User: The target is Protein 5.3 from Escherichia phage T7.

Target sequence: MNERHLTGAASEMLVAYKFTKAGYTVYYPMLTQSKEDLVVCKDGKFSKVQVKTATTVQTNTGDAKQVRLGGCGRSEYKDGDFDILAVVVDEDVLIFTWDEVKGKTSMCVGKRNKGIKL

Starting minibinder: SEEELEKKLIKFGLSMLAQYLEAAEKEDFSKQEKRLAKGIFSQRMLALMKEVEEAPEGFSKEEIIRRGKEIIRETIDKVRALKAQ

Computed backbone of the complex, before any changes:
């Protein structure tokens, strides 16, 4: 149970490390009102990053990895909140653009929503 | 191998993060101070991990751990000093 679920802080550090390995500079927002967890920069381009840890859910066809992006039929996020969603699945990081996730209240990753492994 | 080193560095970083969080829990930091401290710790830890990855033969396991614990202490001390101003 607990040994397989990374805390939010652990997930953020893993994401930050993977971006660093990929050649990005990683910045941490200092203000608590910022929605993004990180900002990354490569080739002069800054991107706001939201980190989510996938949870395992049971489906009719077996286990799936899911992230929650909203509730009550409404997405939690709006334009400008982030540019990249970084989803931690076990020890891997999968990234998605805002356009790939906007408007969703949840997302199953790995099948239809494969993302890019960082 | 490079993949084996990466896995070891991730495990090391997460271990130090856990120790940092435990130490920081003892402090009376505000939400803003906790966010600042986390950022300082994380940046310094990422820099250490990159340094080791670029030249692993220059570090013993004992030295890496010592450096990680120093980052924890220095981060908490720095935020503590800023809080006192």
């Amino acid at each position: 149970m607990n040994e397989r679920h990374l805390t939010g802080a652990a997930s953020e550090m893993l994401v930050a490390y993977k971006f660093t390995k990929a050649g990005y500079t990683v910045y941490y927002p200092m203000l608590t009102q910022s929605k993004e967890d990180l900002v990354v920069c490569k080739d002069g381009k800054f991107s706001k990053v939201q980190v989510k840890t996938a949870t395992t859910v049971q489906t009719n066809t077996g286990d799936a990895k899911q992230v929650r992006l909203g509730g009550c039929g409404r997405s939690e996020y709006k334009d400008g909140d982030f540019d990249i969603l970084a989803v931690v699945v076990d020890e891997d990081v999968l990234i998605f653009t805002w356009d790939e996730v906007k408007g969703k209240t949840s997302m199953c990753v790995g099948k239809r929503n494969k993302g890019i492994k960082l | 191998s490079e993949e084996e080193l990466e896995k070891k560095l991730i495990k090391f970083g997460l271990s130090m993060l856990a120790q940092y969080l435990e130490a920081a829990e003892k402090e009376d930091f505000s939400k803003q101070e906790k966010r600042l401290a986390k950022g300082i710790f994380s940046q310094r830890m990422l820099a250490l991990m990159k340094e080791v990855e670029e030249a692993p033969e220059g570090f013993s396991k004992e030295e890496i751990i010592r450096r990680g614990k120093e980052i924890i202490r220095e981060t908490i001390d720095k935020v503590r000093a800023l809080k006192a101003q």

Expert: All structures and effects on binding discussed here are computed, not measured.

User: Would ordering L17A+R35K give me a better binder than I have now?

Expert: No, a worse one is predicted. In the binder's first helix, L17 rests against target A9, A10 and M13, while alanine reaches only A10. In its second helix, K35 still lies along the target's P29 to T32 loop but lacks arginine's hydrogen bonds to the backbone of target P29, L31 and E36. Either loss could matter, and the starting design remains the current lead.

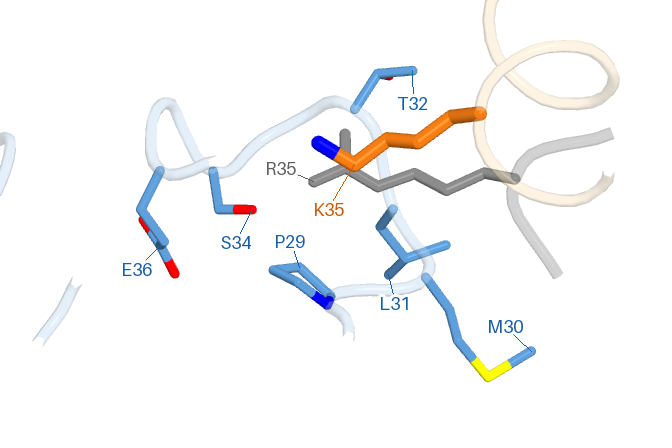
R35K beside target P29 to T32, S34 and E36, with the old side chain gray, the new one orange and target residues blue. Only one of the repeated predictions is pictured each time, with dashes for its possible hydrogen bonds; only those that persist from model to model count as bonds in the text.

User: Does the L17W+M45Y mutant hold on to the target more tightly?

Expert: Seemingly not; its predicted grip loosens greatly. Binder W17 keeps target A9 and M13 but loses A10, and position 45, in the second helix, shifts from target M13 to Y17. Binder E6 also loses its salt bridges to target K18 and K21, suggesting that the added bulk alters how the helices sit.

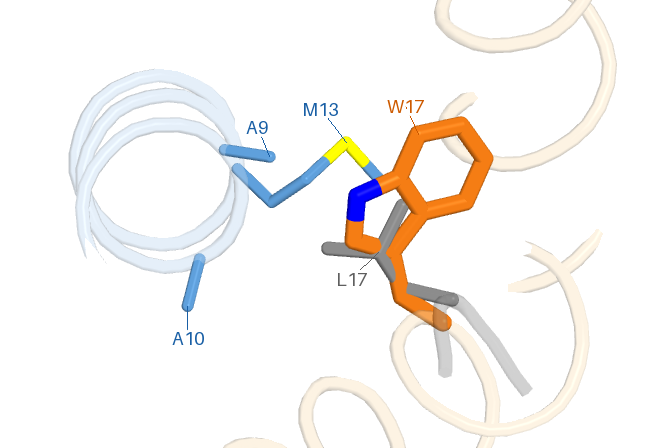
L17W with target A9, A10 and M13.

User: If R35I+Q43I were made, would it lose grip on the target?

Expert: Yes, its grip is expected to loosen. Binder I35 retains only target M30 from arginine's loop contacts. I43, further along the second helix, stays against target Y28 but loses glutamine's hydrogen bond to the target V26 backbone. Isoleucine's side chain cannot form hydrogen bonds, so it probably suits these backbone groups poorly.

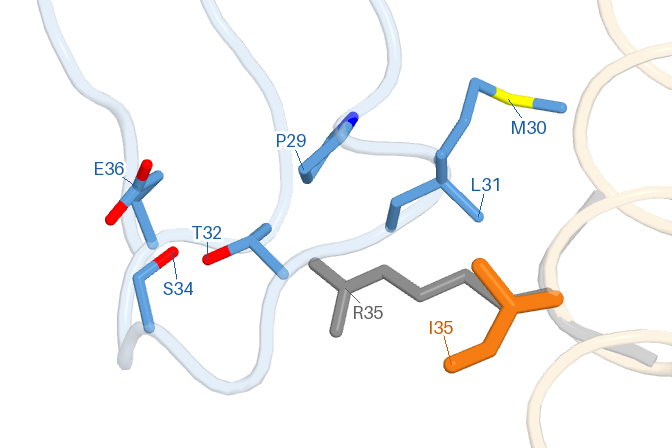
R35I with target P29 to T32, S34 and E36.

User: Characterise the effect of I10L+Q32T+R35Q on binding.

Expert: Unfavourable: modelled binding suffers. Binder L10 covers target L14 and Y17 as isoleucine does. The shorter binder T32 gives up target L31 and the hydrogen bond to the M30 backbone, while Q35 keeps only the bond to target P29 and contact with target T32. A thinner hold on this loop is the likely cost.

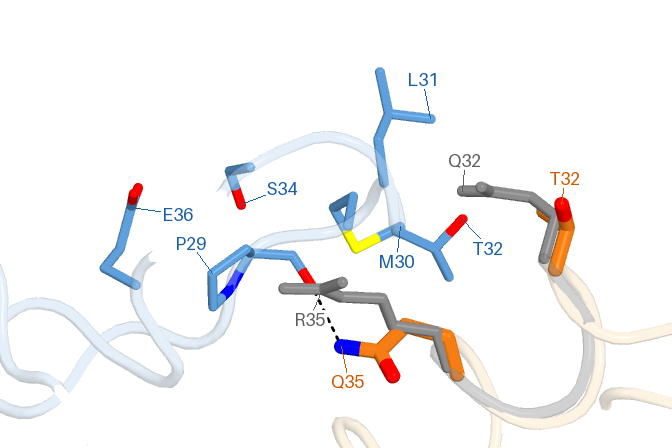
R35Q and Q32T with target P29 to T32, S34 and E36.

User: Determine whether binding rises after E6F+L17M+S42W.

Expert: No, it is predicted to fall sharply. In the current lead, binder E6 pairs with target K18 and K21, L17 meets the target helix around A10, and S42 lies against target Y28. Phenylalanine removes a complementary charge and tryptophan may crowd Y28, but the mutant cannot be placed reliably, so its contacts are unknown.

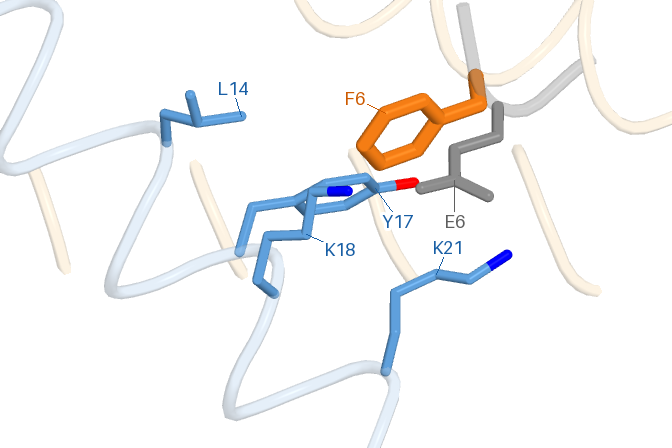
E6F with target L14, Y17, K18 and K21.

User: Would E6W+Q32Y give me a better binder?

Expert: No, a far worse one is predicted. Aromatic rings replace the binder glutamate that pairs with target K18 and K21 and the glutamine that bonds to the target M30 backbone. Losing those polar links may be responsible, though no dependable arrangement of the complex emerges to confirm it.

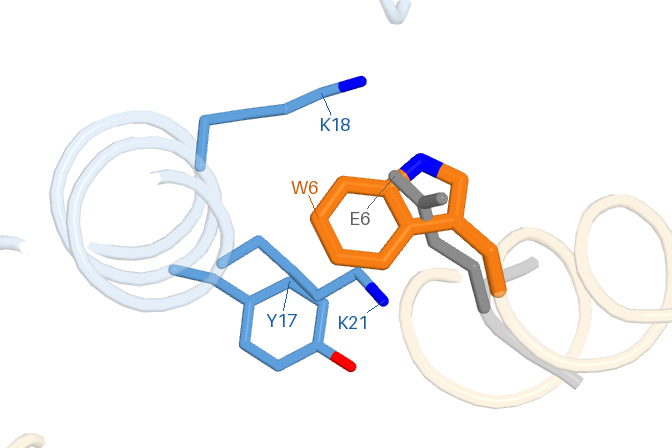
E6W with target Y17, K18 and K21.

User: Does Q32I+G39V+S42P hold the target more tightly?

Expert: Seemingly not; its computed grip is much looser, and its position on the target is uncertain. All three sit in the binder's second helix. Isoleucine cannot reproduce Q32's hydrogen bond to target M30, valine adds bulk where G39 skims target Y28, and proline, replacing a serine against that same ring, may distort the helix.

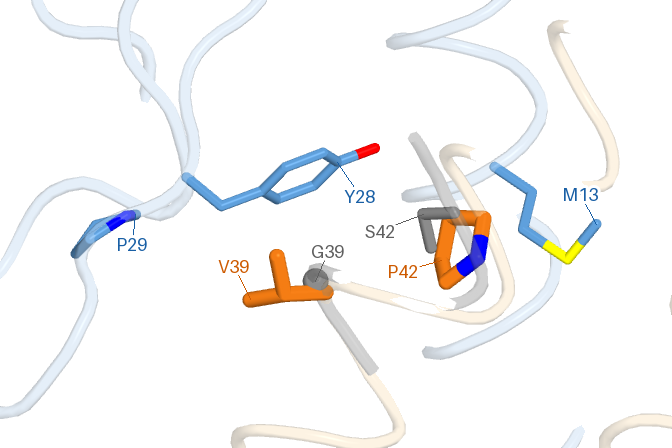
S42P and G39V with target M13, Y28 and P29.

User: Would L17A+K69R lose grip on the target?

Expert: Probably, according to the prediction. Binder A17 keeps target A10 but loses A9 and M13, while position 69, in the third helix, has no lasting target contact either way. Binder K11 gains a salt bridge to target E91, but E6 loses its bridge to target K21, and R35 no longer nestles against target P29 and M30. The starting design stays the current lead.

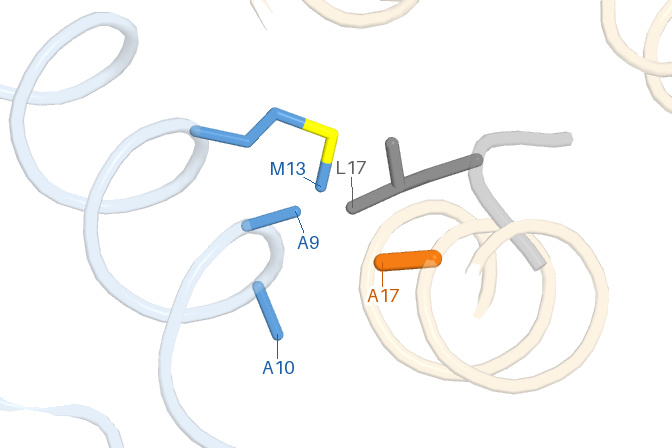
L17A with target A9, A10 and M13.

User: Characterise the effect of G39F+E53L.

Expert: Strongly unfavourable: predicted binding suffers badly. Binder F39 gains real contact with target Y28 and M30, but nearby Q32 loses its bond to the target M30 backbone and K31 leaves target T32. Further along the second helix, L53 forfeits glutamate's salt bridge to target K21 and only grazes it. The added hydrophobic contact apparently cannot repay these losses.

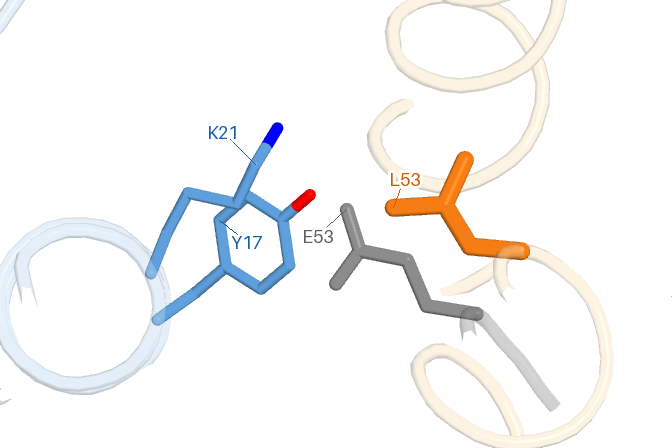
E53L with target Y17 and K21.

User: Determine whether binding rises after G13A+R67M.

Expert: Yes, predicted binding rises slightly, making this mutant the current lead. The contacts do not explain it: binder G13 brushes target M13, neither A13 nor the third helix's position 67 steadily touches the target, and binder L17 loses target M13. Alanine may stabilise the first helix better than glycine, but its effect is not isolated.

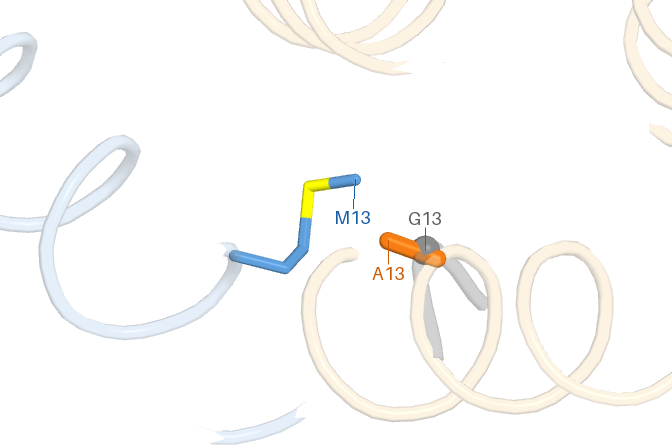
G13A with target M13.

User: Would adding L21F+Q32V to the current lead give me a better binder?

Expert: No, a much worse one is expected. In the first helix, F21 extends leucine's contact with target M1 to L6 and A9. Binder V32 still touches target L31 but loses the hydrogen bonds to the M30 and T32 backbone, and binder R35 lets go of target L31 and T32. The weakened loop contacts plausibly outweigh the extra packing.

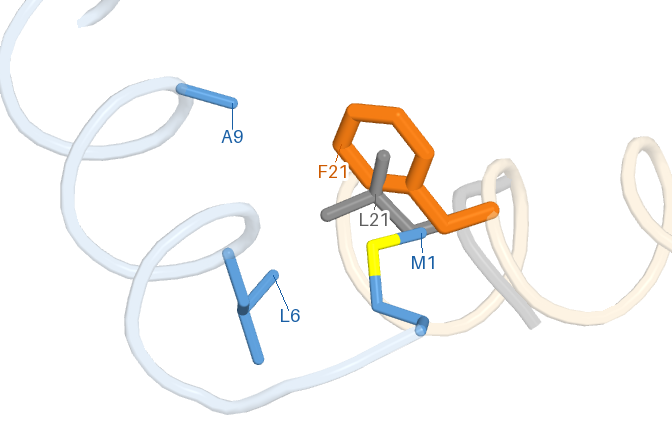
L21F with target M1, L6 and A9.

User: Does L17A+A18N hold on more tightly?

Expert: Seemingly not; its modelled grip loosens. Binder N18 adds a hydrogen bond to the target H5 backbone, where alanine has no stable contact, but A17 loses target A9. Binder L21 also leaves target M1, and R35 loses its bond to target P29, so the cost may be spread across the interface.

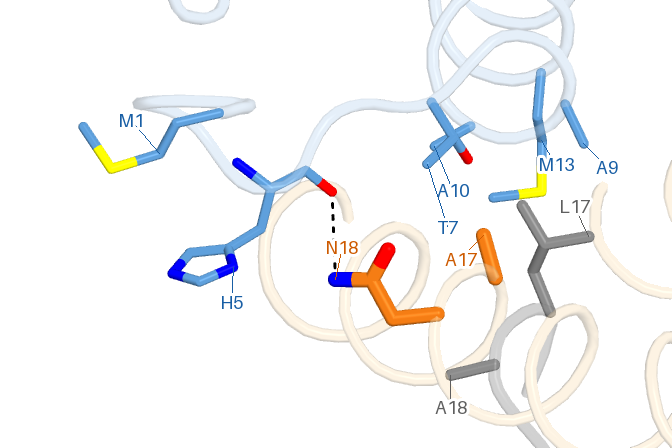
L17A and A18N with target M1, H5, T7, A9, A10 and M13.

User: If Q43M+L46F were made, would it lose grip?

Expert: Yes, a large loss is predicted. Binder F46 keeps leucine's contacts with target A16 and Y17 and adds M13, but M43 loses both target Y28 and the hydrogen bond to the V26 backbone. Binder Q32 and R35 also shed bonds to the target loop. The missing polar anchor, the larger ring or both may unseat the second helix.

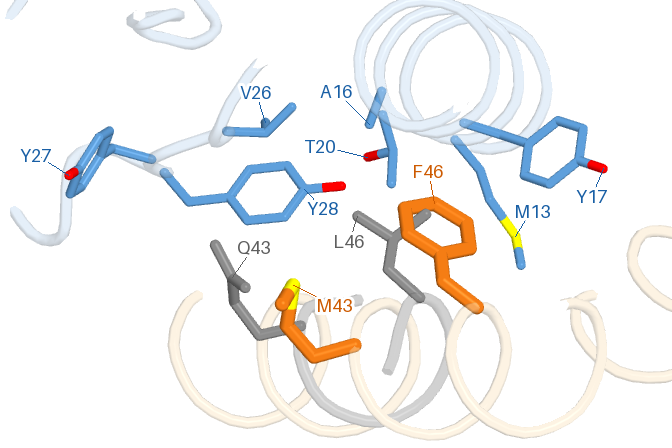
L46F and Q43M with target M13, A16, Y17, V26 and Y28.

User: Characterise the effect of L14M+S42G.

Expert: Favourable: predicted binding improves, and this becomes the current lead. Binder M14 keeps target A10 and M13 and also reaches target L14, a hydrophobic patch that may suit a long, flexible side chain. G42 has little of serine's contact with target Y28, yet binder L46 now meets target V26, perhaps because the helix can settle closer. Neither substitution can be credited alone.

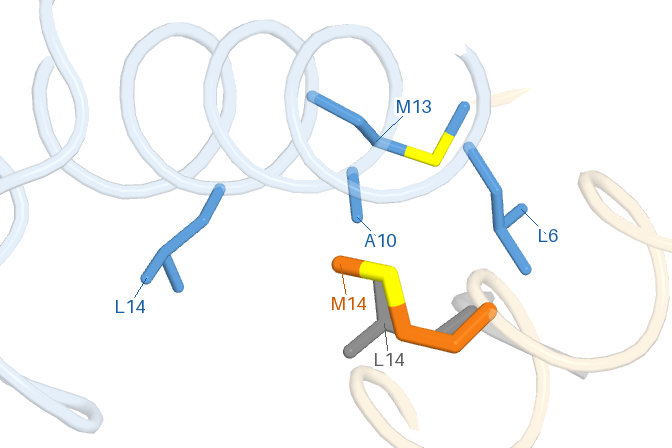
L14M with target L6, A10, M13 and L14.

User: Determine whether binding rises after I40M+M49E.

Expert: No, computed binding falls. Binder position 40 makes no consistent target contact with either side chain. E49 lies against target Y17 as methionine does, but a charged carboxylate is probably a poorer partner for that ring. Binder M14 also loses its reach to target L14.

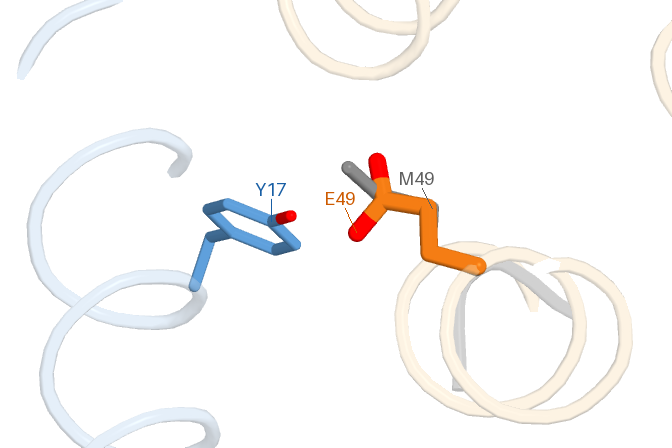
M49E with target Y17.

User: Would ordering A13G+A18D+R35K give me a better binder?

Expert: No, the prediction is a worse binder. Binder position 13 only skims target M13 before and after, as position 18 does target L6. K35 spreads along target P29 to T32 but lacks arginine's bonds to the P29, S34 and E36 backbone. That loss may contribute, as may glycine's flexibility in the first helix.

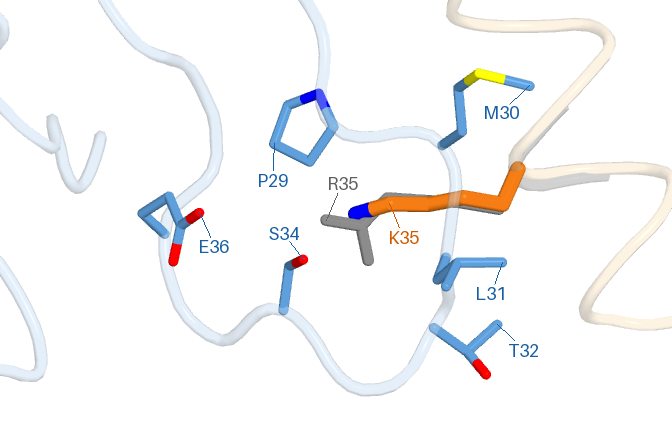
R35K with target P29 to T32, S34 and E36.

User: Does L17A+A18D+R35K hold the target more tightly?

Expert: Seemingly yes; its predicted grip tightens slightly, and it becomes the current lead. Binder A17 touches target A9 and M13 instead of A9 and A10, and D18 forms a hydrogen bond to target T7. K35 follows target P29 to T32 and bonds to the S34 backbone, while binder K11 gains a salt bridge to target E91.

This mutant differs from the previous one only in having alanine at binder positions 13 and 17, which may seat the first helix so that D18 finds a partner. Each of its substitutions also appears in losing mutants, so context seems to matter.

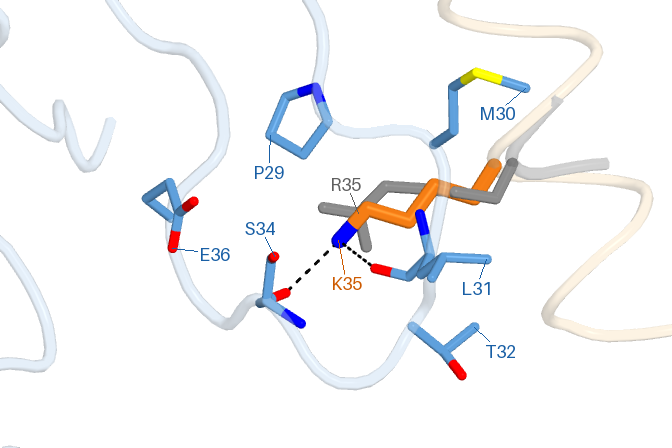
R35K with target P29 to T32, S34 and E36.

User: Would L21A+E22A lose grip on the target?

Expert: No, its grip is expected to tighten slightly, so it becomes the current lead. Binder A21 retains only a trace of leucine's contact with target A9, position 22 has no steady partner either way, and binder A13 loses target M13. These contacts do not account for the gain, though alanine's preference for helices might.

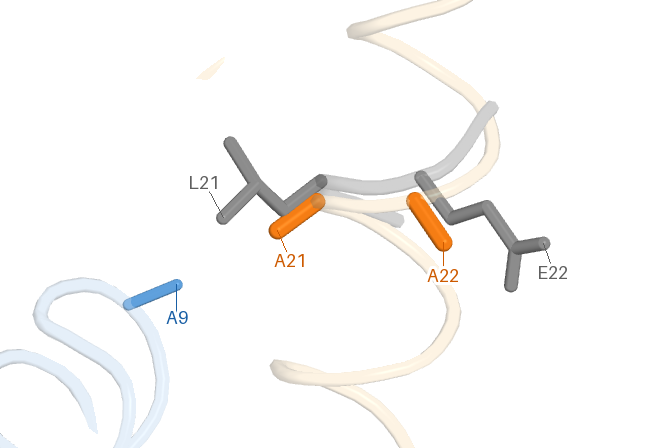
L21A and E22A with target A9.

User: Which design is best overall, and what does this target want from a binder?

Expert: The best is the current lead: SEEELEKKLIKFAMSMADQYAAAAEKEDFSKQEKKLAKGIFGQRMLALMKEVEEAPEGFSKEEIIRMGKEIIRETIDKVRALKAQ

It carries G13A+L14M+L17A+A18D+L21A+E22A+R35K+S42G+R67M and is predicted to bind far better than the start, with a confidently modelled interface.

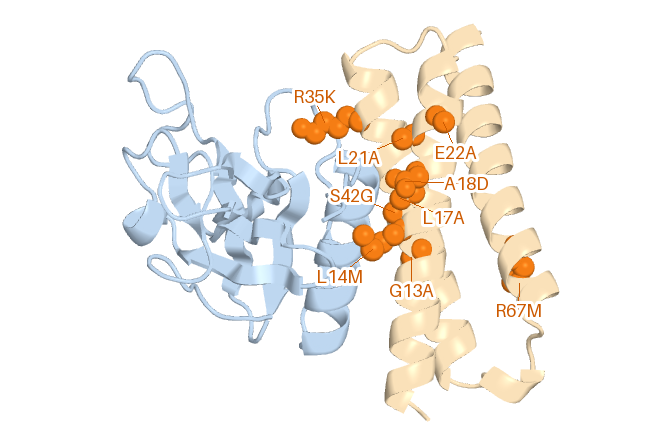
The final complex, with the target pale blue, the binder pale orange and side chains that differ from the start as orange spheres.

The predictions favour a hydrophobic centre of aliphatic side chains: binder I10, M14, A17, M45, L46 and M49 cover the target helix from A9 to Y17. Small residues at binder positions 13, 17, 21 and 42 fit the best design, although each arrives alongside other substitutions.

Around that centre, they favour polar side chains that reach the target's backbone: binder Q32 for target M30 and T32, Q43 for target V26, and a long, positive residue at 35, arginine or, in a suitable context, lysine. Charged residues complete the rim, pairing binder K11 with target E91, K38 with target E12 and D37, E53 with target K21, and D18 with target T7.

The predictions disfavour mutants that put hydrophobic residues at binder positions 32, 35, 43 or 53, a negative charge at 49, or proline in the second helix. Every mutant that introduces an aromatic ring is predicted to bind far worse, though none tests a ring alone. On this target, they favour modest, flexible hydrophobic side chains that leave the surrounding hydrogen bonds within reach.